The binder covered a surface of the Activator of Hsp90 ATPase-like protein from Rhodobacterales where a helix, several strands and neighbouring loops met, forming a hydrophobic patch edged with acidic side chains. All structures and binding outcomes described here were computed, not measured.

Target sequence: MTDTKTLTFSRTLAADPDRVATALTNAAARMEWGTPDADMVVLIDGQPDPAPGVREVSTCGPRDNPYVTVHTDWIEITPSRISYAETLIAEGDAFATSLAIFTLTATGARTDLDATILVASFAGEEALAEVEGGWTHTIESLSQYVA

Starting binder sequence: MSLEDKAIERLERAGYPMYHPARMVFRLIARKVLRKLRRRGIDPDAHEEETVRMMVEEYEKLRNR

Backbone model:
Amino acid sequence: MTDTKTLTFSRTLAADPDRVATALTNAAARMEWGTPDADMVVLIDGQPDPAPGVREVSTCGPRDNPYVTVHTDWIEITPSRISYAETLIAEGDAFATSLAIFTLTATGARTDLDATILVASFAGEEALAEVEGGWTHTIESLSQYVA
Amino acid sequence: MSLEDKAIERLERAGYPMYHPARMVFRLIARKVLRKLRRRGIDPDAHEEETVRMMVEEYEKLRNR
Repeated sequence: MTDTKTLTFSRTLAADPDRVATALTNAAARMEWGTPDADMVVLIDGQPDPAPGVREVSTCGPRDNPYVTVHTDWIEITPSRISYAETLIAEGDAFATSLAIFTLTATGARTDLDATILVASFAGEEALAEVEGGWTHTIESLSQYVA
Repeated sequence: MSLEDKAIERLERAGYPMYHPARMVFRLIARKVLRKLRRRGIDPDAHEEETVRMMVEEYEKLRNR
């Protein structure tokens, strides 16, 4: 049974919108802030320039065995909107996908970030809760990275 | 506590960091274990220790590949 949920996040980030957009799209930045700790890696194959219609392939997981494959399909990349589909794959099976839409609004020298994320789990509702926790951690890591 | 949660506890005690990405993959593995047992006519809830052990072992097999 496929389980779905819509997540929303709102944050005021201590960076201008250009810095936030770069943090959300730039491969080197994402490999730096996108890991949960020092034992984990995110490795982006070829580090293609993000653009609508481009698929980015990466792996993440323990440094000695990054066993999750990630497909990031970029949809919108503008000064005020970053959106993409992200599919997580392990053991040859897609187990979750997310449609993420980030709206960036300048507020002085800072950014109001609004994220809407539609999540689908193909591995049950417990996996859905884990995906939600992962997005929560991702938003907090982004906030810390750009400050 | 679910069988999956018991298995995650064992993995944590064995020293595996069970951050959200690892737990997501674990949930996938756990569902495959449950499906396998049910196809064999084995009720996982009637065989809790064996089921939890199988979940832990399958995750360890992937992790240490």

The binder laid its second helix across target A90, F95 and the helix bearing E130, while the end of its third helix reached the target loop around Y67. Each trial was compared with the parent, meaning the best design up to that point.

The first trial was A22→L + R27→A + R63→P. In the binder's second helix, A22 grazed target Y67, while R27 lay against E126 and A127 and formed a salt bridge with E130. R63, in the third helix, touched target P62 and Y67, paired with D64 and made a backbone hydrogen bond to N65. Together, the substitutions were predicted to strongly disfavor binding. No reliable bound arrangement emerged. Removing arginines from an acidic surface and putting proline into a helix were both plausible causes, though their effects could not be separated.

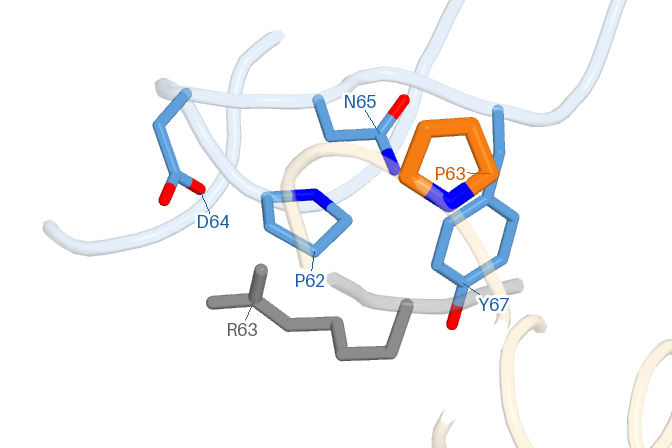
R63→P overlaid on the parent's pose near target P62, D64, N65 and Y67, with the old side chain gray, the new one orange and target residues blue. Only one of the repeated predictions is pictured each time, with dashes for its possible hydrogen bonds; some don't hold up in repeat predictions, and the text doesn't count them.

Next came H20→W, in the second helix, where the histidine hydrogen-bonded to the side chain and backbone of target E130 and rested on G133 and G134. Relative to the parent, it seemed to leave predicted complex formation unaffected. The tryptophan lay on G134 without those hydrogen bonds, and binder R31 gained one to the backbone of target A123. Glycine leaves a helix face open to a flat ring, so packing may have offset the lost polar contacts.

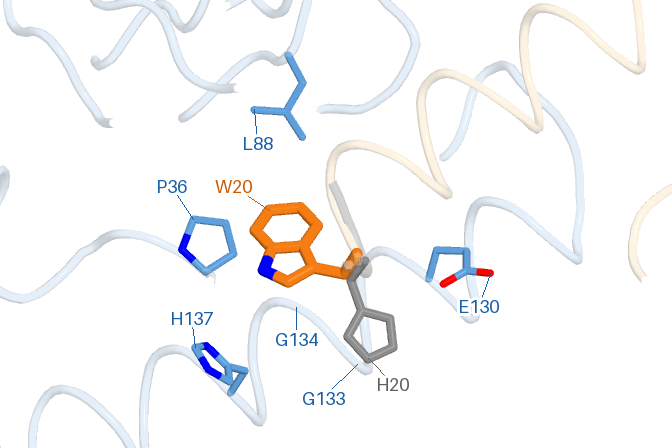
H20→W among target P36, L88, E130, G133, G134 and H137.

R27→L replaced the binder arginine that ran along target E126 and A127 to pair with E130. With it, the binder was expected to grip the target worse, and it could not be placed with confidence. Leucine suits a helix but carries no charge, which suggested that this acidic stretch needed more than nonpolar contact.

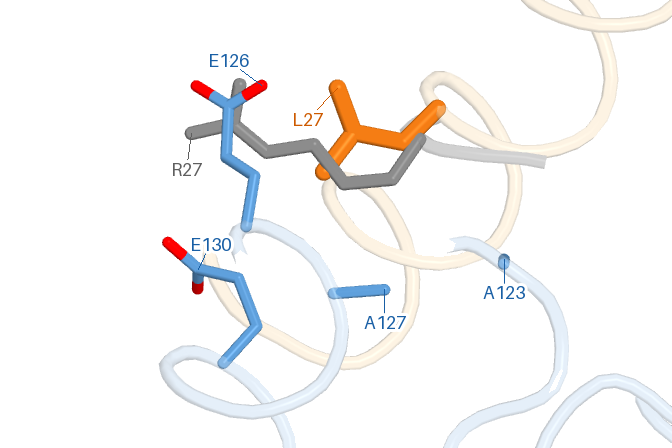
R27→L beside target A123, E126, A127 and E130.

Y19→F removed the hydroxyl from a binder loop residue that sat against target P36, D37 and M40. The variant was predicted to be about as potent a binder as the parent. Phenylalanine kept P36 and D37 but not M40, and binder H20 lost its hydrogen bond to the E130 backbone. The hydroxyl apparently contributed little.

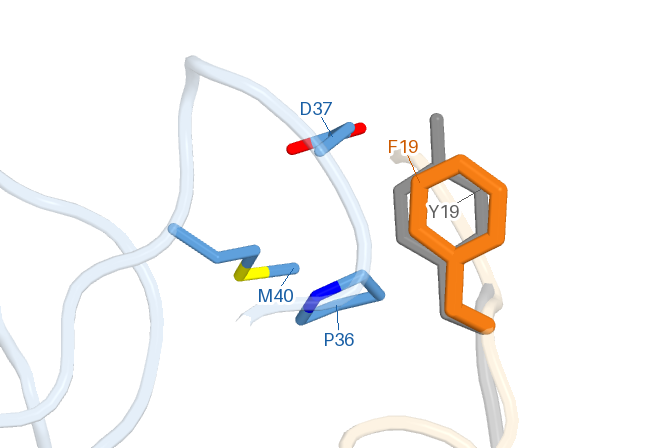
Y19→F next to target P36, D37 and M40.

V25→F + L28→M + R31→K altered successive turns of the second helix. V25 had nestled against target Y67, A90 and F95, L28 against A90, F95 and A123, and R31 against A123. Predicted binding deteriorated, and the model found no dependable pose. A phenyl ring may have crowded the space that valine filled, but the other substitutions could also have contributed.

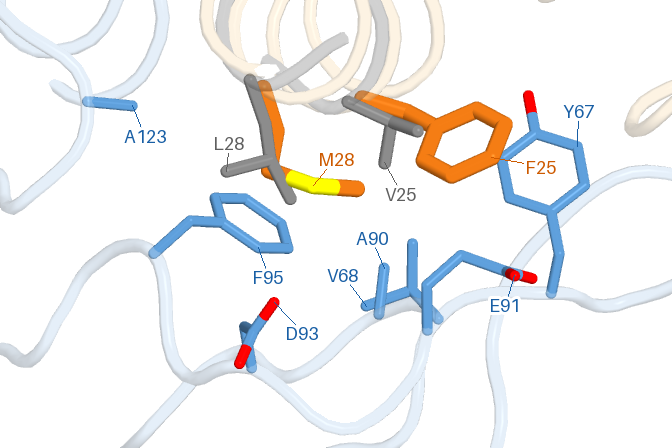
L28→M and V25→F facing target Y67, A90, E91, D93, F95 and A123.

The following trial combined Y19→F + M24→I + L28→I. Binder Y19 had touched target P36, D37 and M40, M24 had reached F95, E130 and V131, and L28 had covered A90, F95 and A123. The combination weighed heavily against binding in the prediction, leaving the pose uncertain. Since Y19→F alone had been tolerated, suspicion fell on the isoleucines, whose branching near the backbone might have fitted poorly against F95.

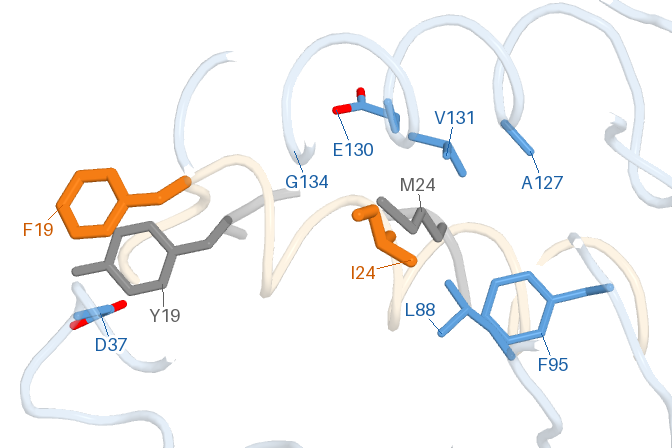
M24→I and Y19→F with target D37, L88, F95, A127, E130 and V131.

R63→F changed the third-helix arginine that bridged to target D64, leaned on P62 and Y67, and bonded to N65 through the backbone. Relative to the parent, it seemed to sharply disfavor complex formation in the model. No trustworthy pose remained to inspect. Phenylalanine could in principle pack against proline and tyrosine, so the lost charge or a poorly fitting rigid ring was the likelier explanation.

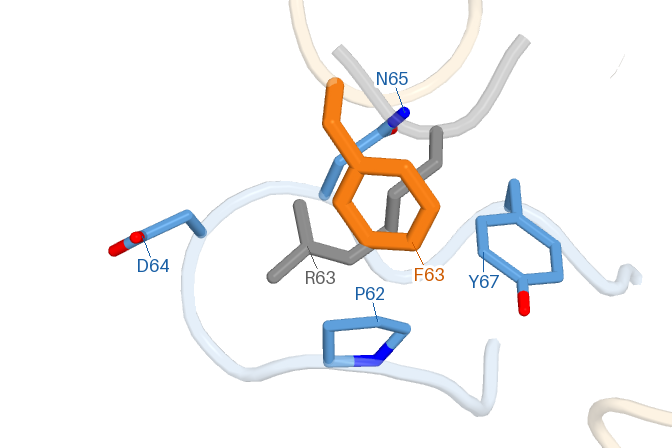
R63→F by target P62, D64, N65 and Y67.

Y19→M + H20→A + R23→H reworked the start of the second helix and the loop before it. Binder Y19 had contacted target P36, D37 and M40, H20 had hydrogen-bonded to E130 and covered G133 and G134, and R23 had formed a salt bridge with E130. This binder was predicted to grip far worse, with no convincing placement on the target. Alanine offers little to cover the glycines and histidine is shorter than arginine and mostly neutral, so the hold on the target helix may have weakened in several places.

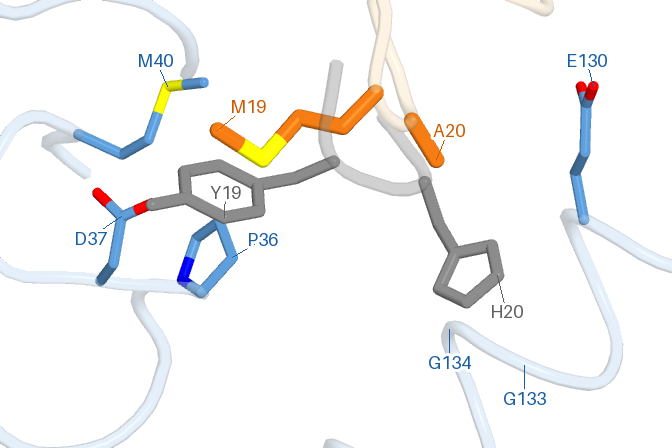
H20→A and Y19→M near target P36, D37, M40, E130, G133 and G134.

L62→F enlarged a third-helix residue that lay against target Y67 and E91 and made a backbone hydrogen bond to N65. The prediction was for a less potent binder, and its position on the target was unresolved. The larger ring perhaps displaced the helix end from the loop.

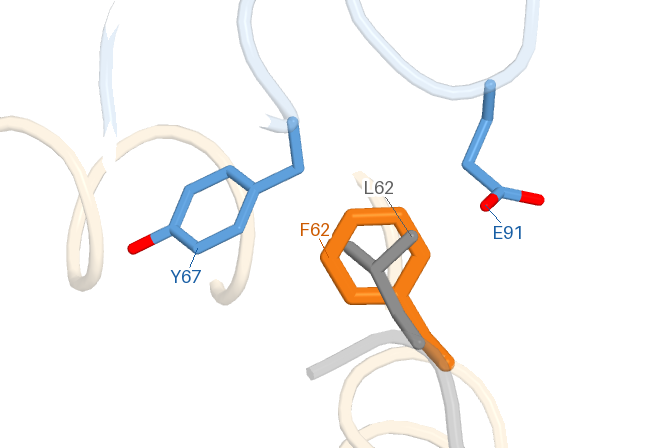
L62→F alongside target Y67 and E91.

Then came Y19→N + H20→W + M24→A. In the parent, Y19 rested on target P36, D37 and M40, H20 engaged E130, G133 and G134, and M24 touched F95, E130 and V131. Predicted binding improved greatly, and this design became the parent. N19 kept the tyrosine's neighbours and added a hydrogen bond to D37. W20 now reached P36, L88 and V131 as well as G134, A24 touched only F95, and binder P17 met target D39. H20→W had been neutral alone, so the gain needed at least one companion substitution. Shortening residue 24 may have let the indole settle into the hydrophobic space by V131, although no trial isolated that effect.

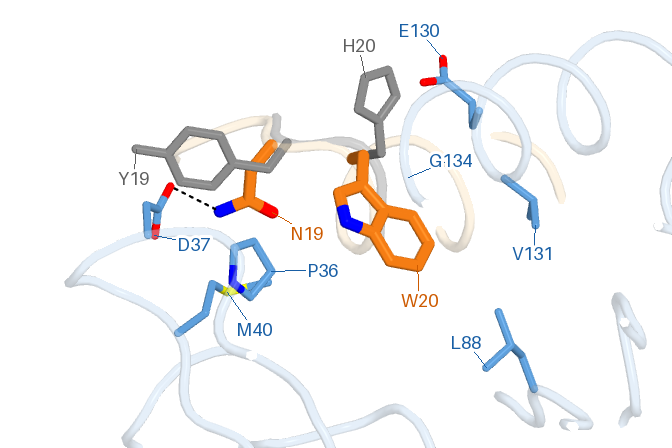
H20→W and Y19→N amid target P36, D37, M40, L88, E130, V131 and G134.

On that background, A24→G + V25→H + R65→Q was tried. Binder A24 had touched target F95, V25 had contacted Y67, A90 and F95, and the terminal R65 had paired with E91. These substitutions strongly disfavored predicted binding. H25 kept the valine's contacts and hydrogen-bonded to Y67 and E91, but G24 only skimmed the surface and Q65 found no lasting partner. Binder L28 left A90, and L62 and R63 lost their backbone bonds to N65, though R63 gained contact with Y67. The new hydrogen bonds apparently could not offset some mix of these losses and a helix loosened by glycine.

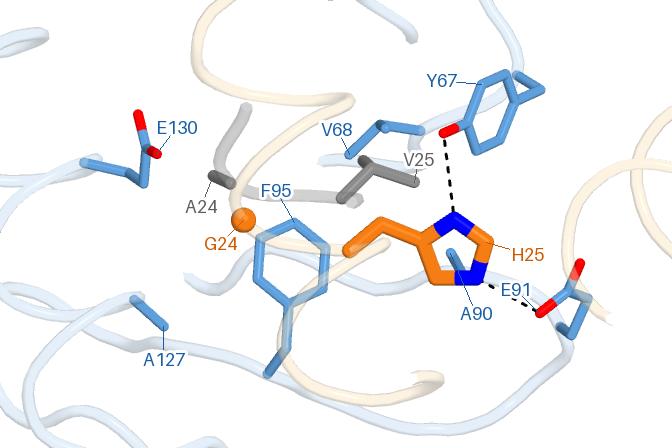
V25→H and A24→G opposite target Y67, A90, E91, F95, A127 and E130.

R31→S shortened a second-helix residue that leaned on target A123. Relative to the parent, modelled complex formation seemed essentially unchanged. Serine hardly reached A123, while binder R63 picked up Y67 and binder E4 no longer sat near the like-charged target E126. This arginine had no salt bridge to lose, which may explain the tolerance.

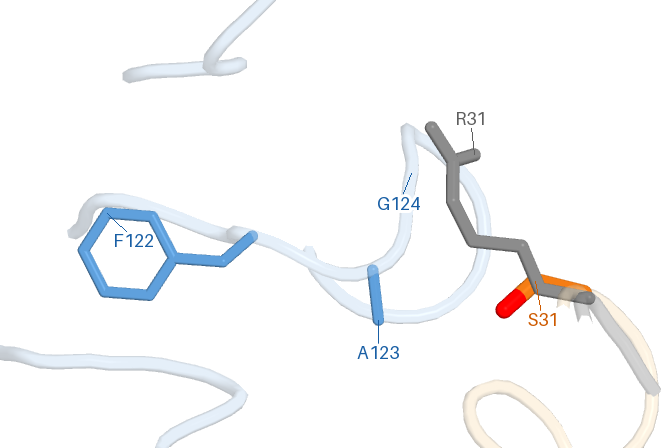
R31→S near target F122, A123 and G124.

P21→L replaced a proline early in the second helix that contacted target P36, M40 and C60. With it, the binder was predicted to grip the target better, and the variant became the parent. Leucine retained those contacts and extended to V68, although binder A24 lost touch with F95. The longer nonpolar side chain probably filled this hydrophobic recess more completely.

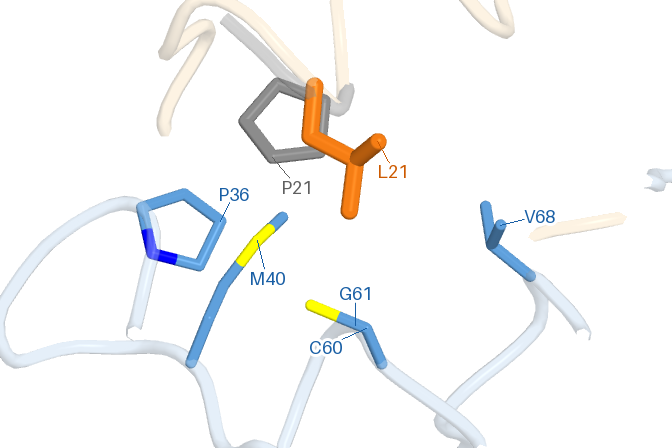
P21→L among target P36, M40, C60, G61 and V68.

R31→V returned to the binder arginine resting on target A123. Its expected potency was about equal to the parent's. Valine made only glancing contact, and binder E4 again moved away from target E126. Like serine, it suggested that this edge position mattered little.

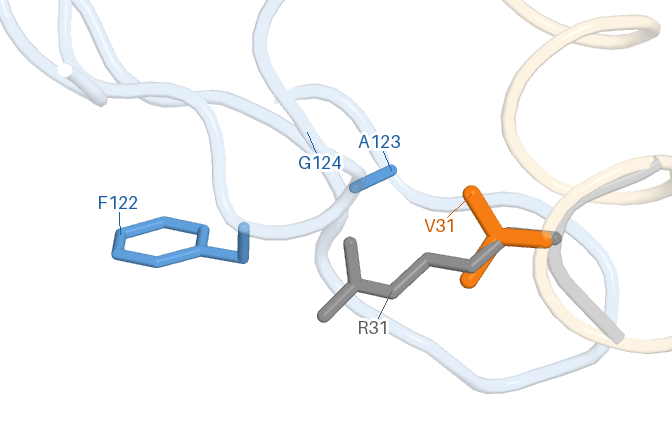
R31→V beside target F122, A123 and G124.

K32→R exchanged the second-helix lysine that formed a salt bridge with target D93. Predicted binding remained comparable. Arginine preserved the bridge, while binder V25 lost contact with A90. Either positive side chain appeared able to serve D93.

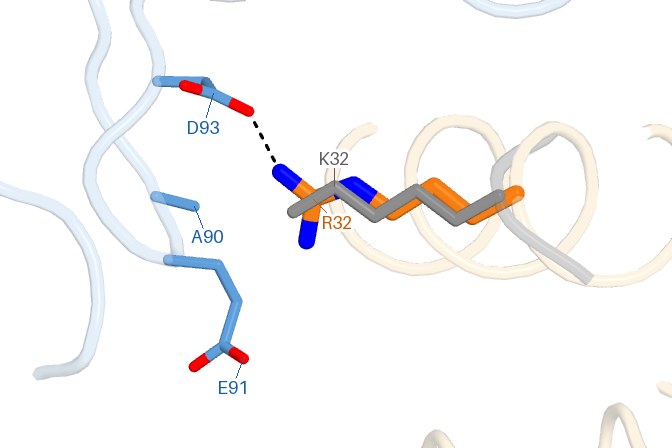
K32→R facing target A90, E91 and D93.

In A22→D + L28→F + M54→L, binder A22 had only brushed target M40 and Y67, L28 had lain on A90, F95 and A123, and M54, in the third helix, had no consistent target contact. The set had a neutral influence on predicted binding. D22 hydrogen-bonded to Y67, F28 added D93 to the leucine's contacts, and L54 stayed clear of the target. Binder A24 regained F95 and K32 paired with E91, but L21 lost M40, and the R63 and R65 salt bridges disappeared. Gains and losses may simply have cancelled.

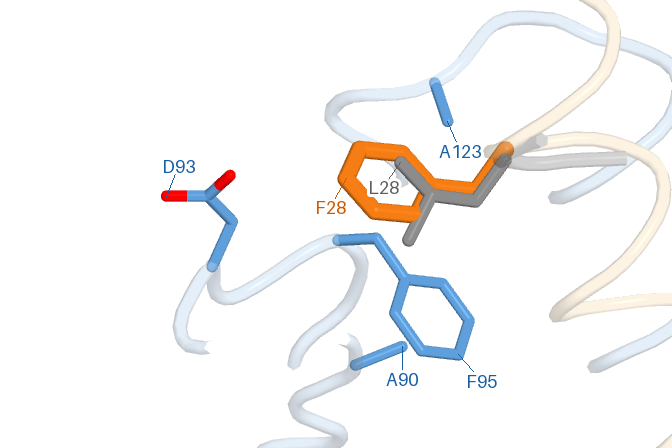
L28→F against target A90, D93, F95 and A123.

The best design overall carried Y19→N + H20→W + P21→L + M24→A. It was predicted to bind far better than the starting binder, with a confidently modelled interface.

Final binder sequence: MSLEDKAIERLERAGYPMNWLARAVFRLIARKVLRKLRRRGIDPDAHEEETVRMMVEEYEKLRNR

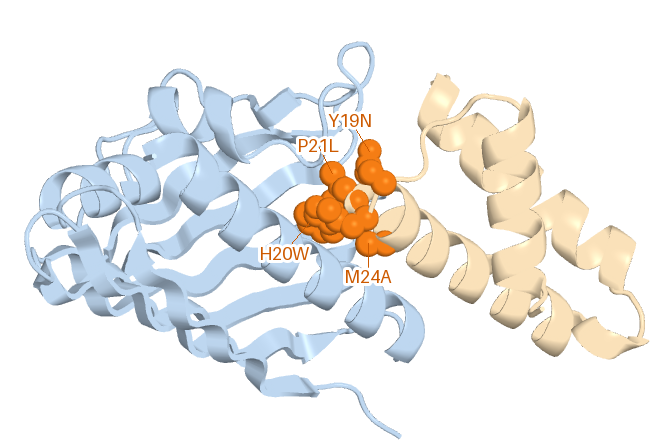
The final complex, with the target pale blue, the binder pale orange and the side chains that differ from the start shown as orange spheres.

For this target, the predictions favored a hydrophobic centre on the binder's second helix. W20 covered target P36, L88, V131, G134 and H137, and paid off only in company with the smaller N19, which hydrogen-bonded to D37, and A24. Leucine at binder position 21 filled the recess by target M40, C60 and V68, while V25 and L28 covered A90 and F95. Phenylalanine at 28 was tolerated in one combination.

Around that centre, the predictions favored positive side chains facing the acidic rim: binder R23 and R27 for target E130, lysine or arginine at 32 for D93, R63 for D64 and R65 for E91. Binder Y59 and L62 supported target Y67, and position 31 accepted varied chemistry. The clearest substitutions to avoid were leucine at 27 and phenylalanine at 62 or 63, each of which lowered predicted binding alone. Larger rings at 25, isoleucine at 24 or 28, glycine at 24 and proline at 63 also deserved caution, though they were tested only in combinations.